# An antibody Fv against a DUF86 domain-containing protein

The binder covers a mostly helical surface, with one connecting loop, on a DUF86 domain-containing protein from the TACK group of archaea. All structures and binding effects described here are computed predictions, not laboratory measurements.

Target: MPSPGLVGRISRFKVAISRLKSIRSMGRERYFSDPFVMDSTERNFQVAIEAVLDVGSFIVARKGGPVPSKYREIGPLLVDMGVLDRADGEIVSSLAGLRNILVHSYSEVDHEILLSLLDRVEELEHVMSEMLGYMERERIDP

Starting Fv: VH: QVQLQQPGSELVRPGASVKLSCKASGYTITNYLLHWVKQRPGQGLEWIGNINPGRGKTNYNEKFKRKATLTVDTSSNTAYMELSSLTSEDSAVYFCTVGQFEYWGQGTSVTVSS VL: DVVMTQTPLSLPVSLGDQASISCRSSQSFLLVPWRSFIHWYLQKPGQSPKLLIYKISERASGVPDRFSGSGSGTDFTLKISRVEAEDLGVYFCSQRFINHTTFGGGTKLEIK

Backbone model:
């Protein structure tokens, strides 16, 4: 049973993914004609990615790994610990990079690229599922 | 049927400014991000920046932040780039392109006379 | 500070040859599809660039299947299985990020 804080992160992840899937189904014309859709896409990607990174960071801390000082460190650490395979760890590293851009952008994000990434939201679900499965198998107290 | 129409050439004096146009047809300009790209004679391509016409927001390559200003007039379906304080290094062909760079204008050749 | 390095700078070929053009990013872009896209273009003299390959390996509309793209990490390749006269010109790669785009320096494909 995950801790209350982790349960909240997983819940926000699921809501964000659901919203991103809804946006994906709207199509290009609706996406670009409505600034609220574009804003929602940015926000929900950020929420989903932070949830993945937060769960990953929690696993690293519970297994006694080095305290990550940057989100980019989480993916490699999870691979070294056997939580994720190399491909999934690389997804986590890319997500950390994208999150930094979404949070710290002083200018407009390229919504052509962001729209295209909506086709890959299932990869976020896969990574989260792998991390939660590891926690269950290892009896890491959420 | 997507087309991006640019003037063929501009001759300008050093120190002046020039405003280049890119008129979209075959689609509504708010449906794509629009990018500007510089190419000096015999040189490669440099990304200047882009504008999201639906949000009115821009990204600039740091190299061009103080050189280029991107705007759009959605009512005329036209994007603009203003280049300021022109020098000989600004003599180049300037392209507009959209989306995933699927459609390109023919480019405007800017010559800064010495 | 991302640099895209293309090799070779000039590639002389005979018609019918295979051609291979390399593009290397100065930064590791693990799982490029999440942060950026690699595209390839052909520019003929006096013309604007024309998109050939987008997202590493997907051919643009109307591009013959003799063109293929591949790669991962920092290393990407454009291959032409049998060069035709219409393929001559300068090839560029680009790496698109969510907030920036960088082009490679170009590779001139020419008859030898």

Numbering is sequential along each chain, not by an antibody scheme. Binder residues are marked VH or VL; unmarked residues belong to the target. Each candidate is built on and compared with the reference, the best design so far.

## CDR-L1 and the helices around Ser94

With VH G54E/VL P33Q, binding is predicted to improve over the start. VL Pro33, in CDR-L1, only rests against Arg120. Glutamine adds hydrogen bonds from its side chain to Arg120 and from its backbone to Ser94 and Arg120, while VH Glu54 settles against Pro35. Freeing the backbone from proline may help, although neither replacement is isolated. Both enter the reference.

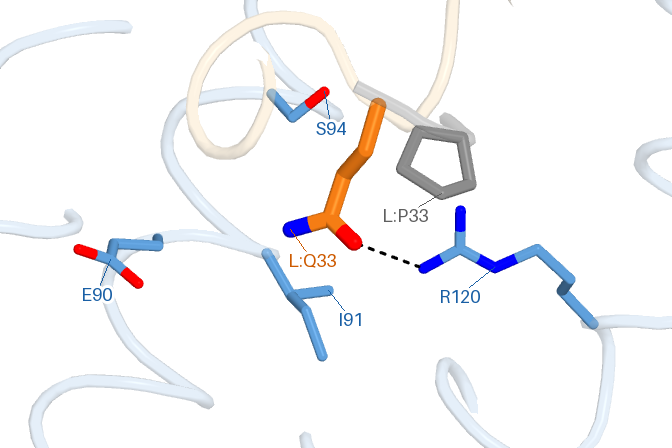
VL P33Q near Ser94 and Arg120, with the old side chain gray, the new one orange and target residues blue. Only one of the repeated predictions is pictured each time, with dashes for its possible hydrogen bonds; the description keeps to bonds found in a majority of the models.

In the VL W34F/S36V candidate, the modelled interaction is greatly weakened. VL Trp34 lies against a largely hydrophobic patch that includes Phe45, Leu95, Leu117 and Leu124. Phenylalanine keeps the leucines and gains Ile91, but loses Phe45 and a backbone hydrogen bond to Ser94. The smaller ring probably fills the site less well, though VL Val36, which loses serine's faint contact with Ile113, may contribute.

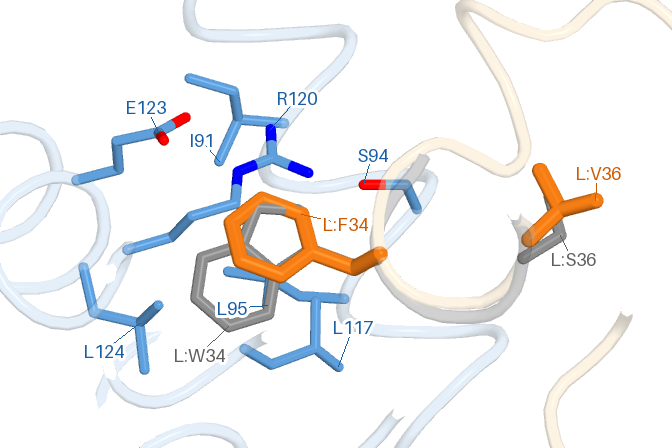
VL W34F/S36V beside Ile91, Leu95, Leu117 and Leu124.

## Around Asp110 and Ser94

My read on VH G99S/VL R96K is a loss in predicted affinity. In CDR-L3, lysine retains the salt bridge from VL Arg96 to Asp110 and contacts Ile113. In CDR-H3, VH Ser99 grazes Glu112, as glycine does, and also Arg28. These contacts do not explain the loss.

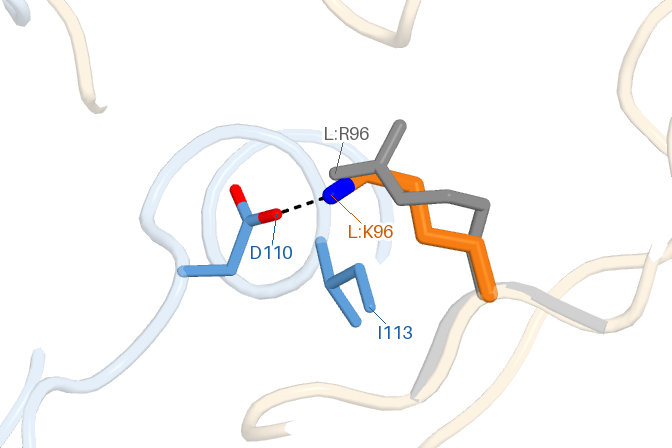
VL R96K beside Asp110 and Ile113.

VH E54G/VL L31E is computed to outperform the reference. Restoring VH Gly54 removes the Pro35 contact, while VL Glu31 keeps leucine's backbone hydrogen bond to Ser94. Elsewhere, VH Leu33 gains packing against Phe32, VL Phe37 against Leu117 and VL Arg96 against Ile113, so the benefit may be indirect. The new reference differs from the start by VL L31E/P33Q.

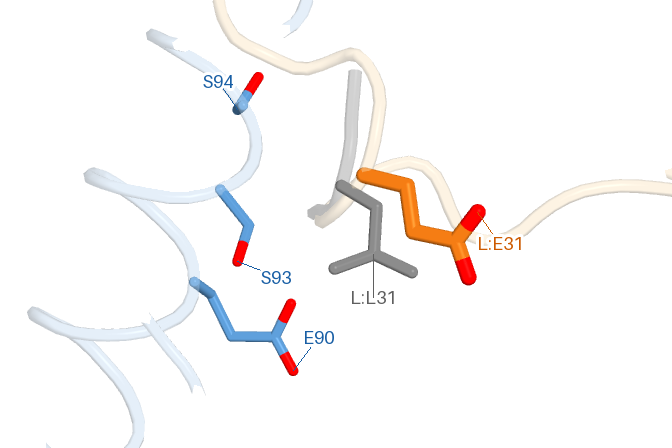
VL L31E near Glu90, Ser93 and Ser94.

## The acidic residues and their neighbours

I'd call VH R55F/VL L30Y a heavy loser for predicted binding. VH Arg55, in CDR-H2, forms salt bridges with Asp39, Glu42 and Glu108 and a hydrogen bond with His111. Phenylalanine offers only packing against Pro35 and Met38, plausibly a poor exchange beside an acidic cluster. VL Tyr30 leans on Glu90 as leucine does.

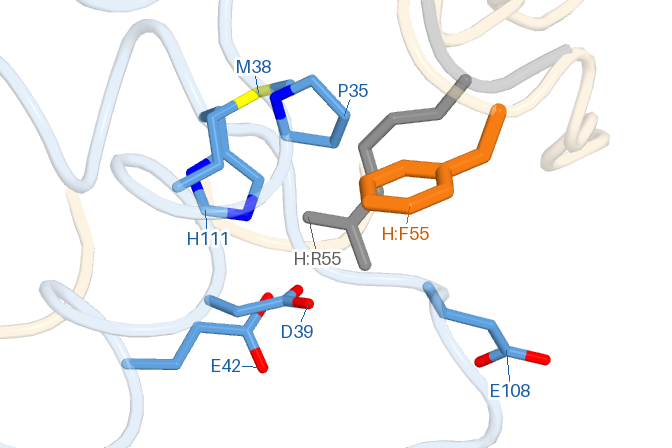
VH R55F among Pro35, Met38, Asp39, Glu42, Glu108 and His111.

If VH K57R/VL R96G is made, binding is expected to suffer badly. VH Arg57 adds a salt bridge to Glu108, where lysine only packs. VL Gly96, however, loses the Asp110 salt bridge and most contact with Ile113, which probably outweighs that addition.

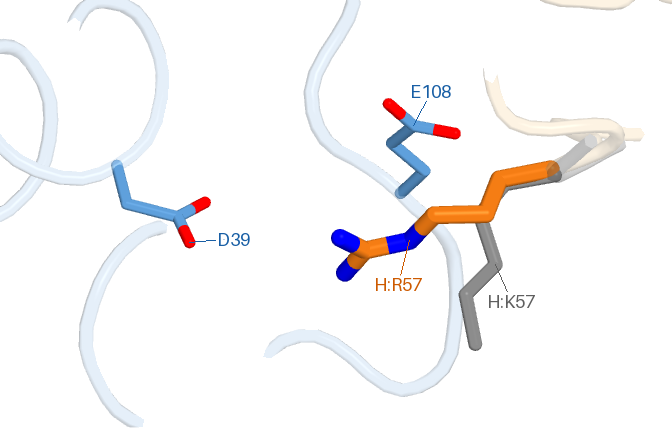
VH K57R near Asp39 and Glu108.

In the VL L30Y/F37L candidate, the predicted interaction is roughly preserved, and the reference stays. VL Tyr30 keeps the Glu90 contact. VL Leu37 still meets Ile113 but gives up phenylalanine's contacts with Ser116 and Leu117, which appear dispensable. Tolerance of VL L30Y here points to VH R55F as the likely cause of that earlier pair's loss.

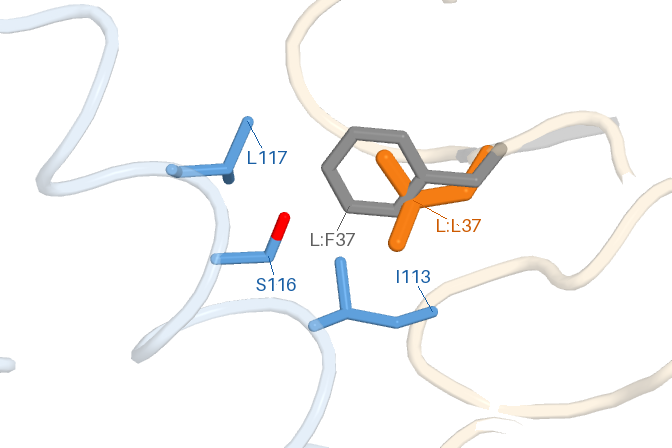
VL F37L beside Ile113, Ser116 and Leu117.

I read VH G99F/VL R96S as a large drop in modelled affinity. VL Ser96 loses the Asp110 salt bridge and scarcely reaches Ile113, echoing glycine there. VH Phe99 only skims Arg28 and Glu112 despite its added bulk, and CDR-H1 loses its contacts with Arg28. Either change could be costly.

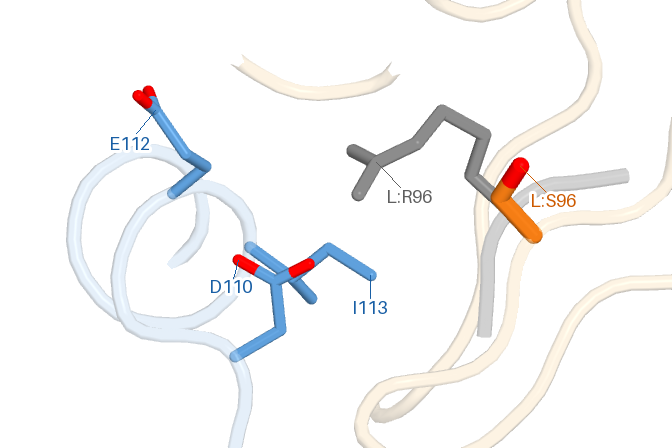
VL R96S near Asp110, Glu112 and Ile113.

## Along the Glu108 loop

VL I98T/N99D is predicted to fall far short of the reference. VL Thr98 retains isoleucine's backbone hydrogen bond with Asp110 and its contacts with Val109 and Ile113, but loses Ile101. VL Asn99 merely brushes Ser107, whereas aspartate brushes Ile101 and Glu108. Reduced hydrophobic packing and negative charge near an acidic loop are both plausible causes.

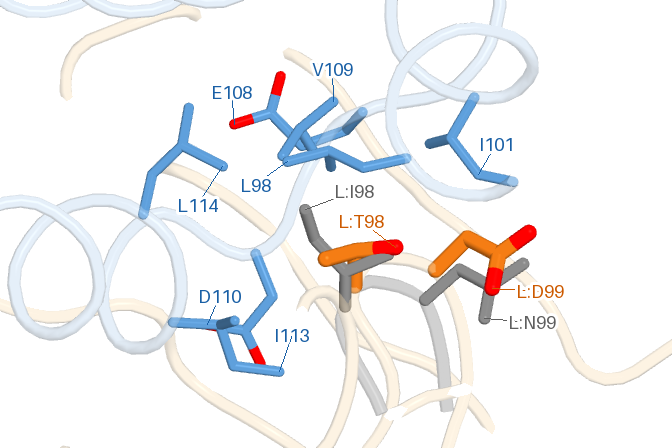
VL I98T/N99D beside Ile101, Glu108, Val109, Asp110 and Ile113.

I'd rate VH Y32W/R55K a major setback for predicted binding. VH Trp32 rests on Arg28 as tyrosine does. VH Lys55 keeps the salt bridges to Asp39 and Glu42 but loses Glu108 and His111. Positive charge alone may not replace arginine's broad hydrogen-bonding group, although the bulkier tryptophan could also be responsible.

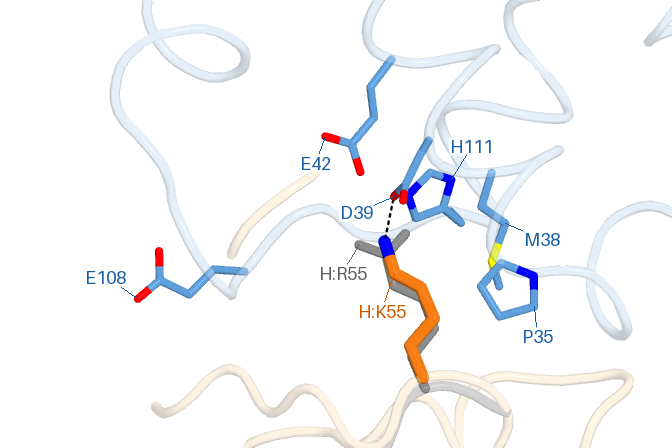
VH R55K among Asp39, Glu42, Glu108 and His111.

If VH L33Q/Q100N is made, binding is expected to improve. VH Leu33, in CDR-H1, contacts Phe32, Asp110 and Glu112; glutamine keeps Asp110 and hydrogen-bonds to the backbone of Val109 and His111. VH Asn100 gives up its predecessor's hydrogen bonds to Glu112 and Ser116. Meanwhile, Glu108 gains a salt bridge from VH Lys57 and a backbone hydrogen bond with VH Thr58. Better polar pairing along the loop may explain the gain, and both replacements join the reference.

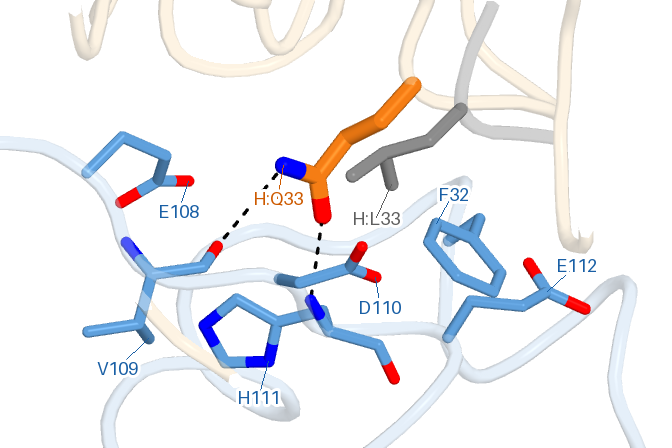
VH L33Q near Phe32, Val109, Asp110 and His111.

## Glu90, Asp110 and Glu112

In the VH G99A/VL L30R candidate, the computed interaction is weakened. VL Arg30 adds a salt bridge to the Glu90 contact that leucine makes, and VH Ala99, like glycine, hardly meets the target. The contacts offer no clear explanation, but the CDR-H3 backbone may prefer glycine's flexibility.

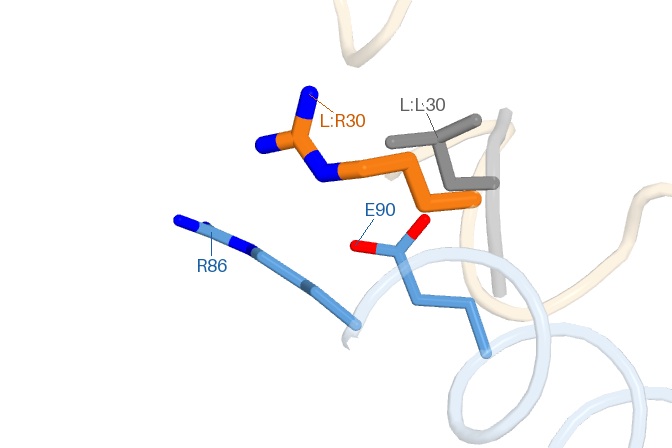
VL L30R near Arg86 and Glu90.

My read on VL L30S/R96Q is lower predicted affinity. VL Ser30 still contacts Glu90. VL Gln96 keeps Ile113 but exchanges the Asp110 salt bridge for a hydrogen bond. The missing charge is a likely cost, though several VH contacts also rearrange.

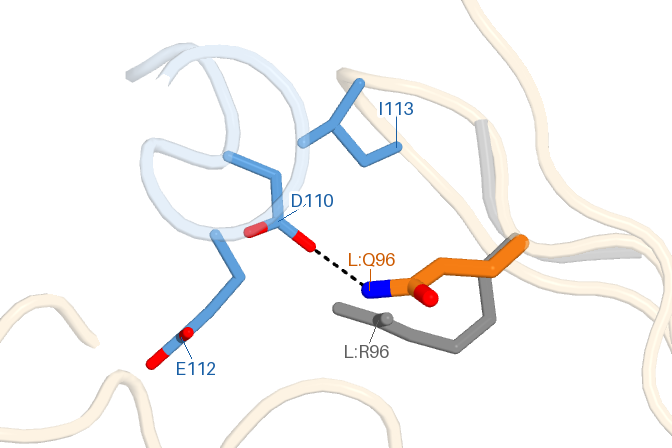
VL R96Q beside Asp110, Glu112 and Ile113.

## CDR-H2 and the cluster around Asp39

VH R55H/T58E is predicted to perform like the reference and is not carried forward. VH His55 lacks arginine's salt bridges but keeps its packing and forms hydrogen bonds to Asp39 and Glu108. VH Glu58 preserves threonine's backbone bond to Glu108. A polar link to Glu108, absent with phenylalanine and lysine at VH 55, may matter more than charge, unless VH T58E is compensating.

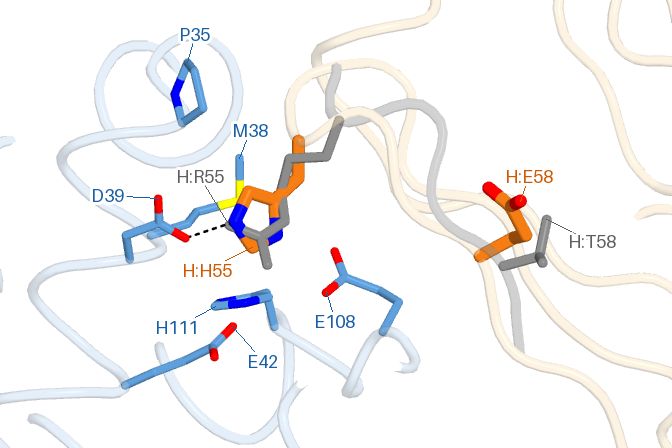
VH R55H/T58E near Pro35, Met38, Asp39 and Glu108.

I'd call VH R55L/G99A a loser for modelled binding. VH Leu55 retains Pro35 and Met38 but forfeits the salt bridges, and VH Asn52 also lets go of Glu108. This fits a preference for polar partners here. VH Ala99 grazes Glu112 as glycine does, yet may share the blame.

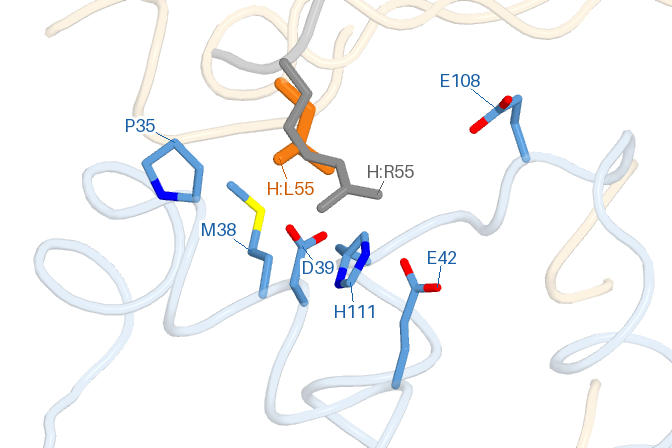
VH R55L among Pro35, Met38, Asp39, Glu42 and Glu108.

## The whole interface

The best design carries VH L33Q/Q100N and VL L31E/P33Q. It is predicted to bind far better than the start, and its interface is modelled with confidence.

Final Fv: VH: QVQLQQPGSELVRPGASVKLSCKASGYTITNYQLHWVKQRPGQGLEWIGNINPGRGKTNYNEKFKRKATLTVDTSSNTAYMELSSLTSEDSAVYFCTVGNFEYWGQGTSVTVSS VL: DVVMTQTPLSLPVSLGDQASISCRSSQSFLEVQWRSFIHWYLQKPGQSPKLLIYKISERASGVPDRFSGSGSGTDFTLKISRVEAEDLGVYFCSQRFINHTTFGGGTKLEIK

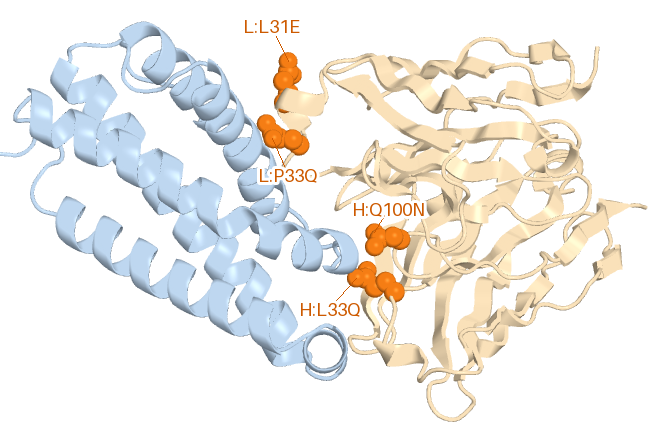
The final complex, with the target pale blue, the binder pale orange and side chains that differ from the start as orange spheres.

The predictions favor hydrophobic packing on the helices combined with polar pairing along the acidic loop. For packing, they favor a large aromatic, VL Trp34, against Phe45 and the nearby leucines, and the aliphatic VL Ile98 against Ile101. For polar pairing, they favor VL Arg96 at Asp110 and a VH 55 side chain that bonds to both Asp39 and Glu108, meaning arginine or possibly histidine. Hydrogen-bonding glutamines at VH 33 and VL 33 accompany predicted gains, while VL 30 and VL 37 allow some variation.

Because replacements come in pairs, individual blame remains an inference. Still, the predictions argue against shrinking VL Trp34, replacing VL Arg96 or VH Gly99, placing lysine or a nonpolar residue at VH 55, or making the CDR-L3 tip more polar and acidic.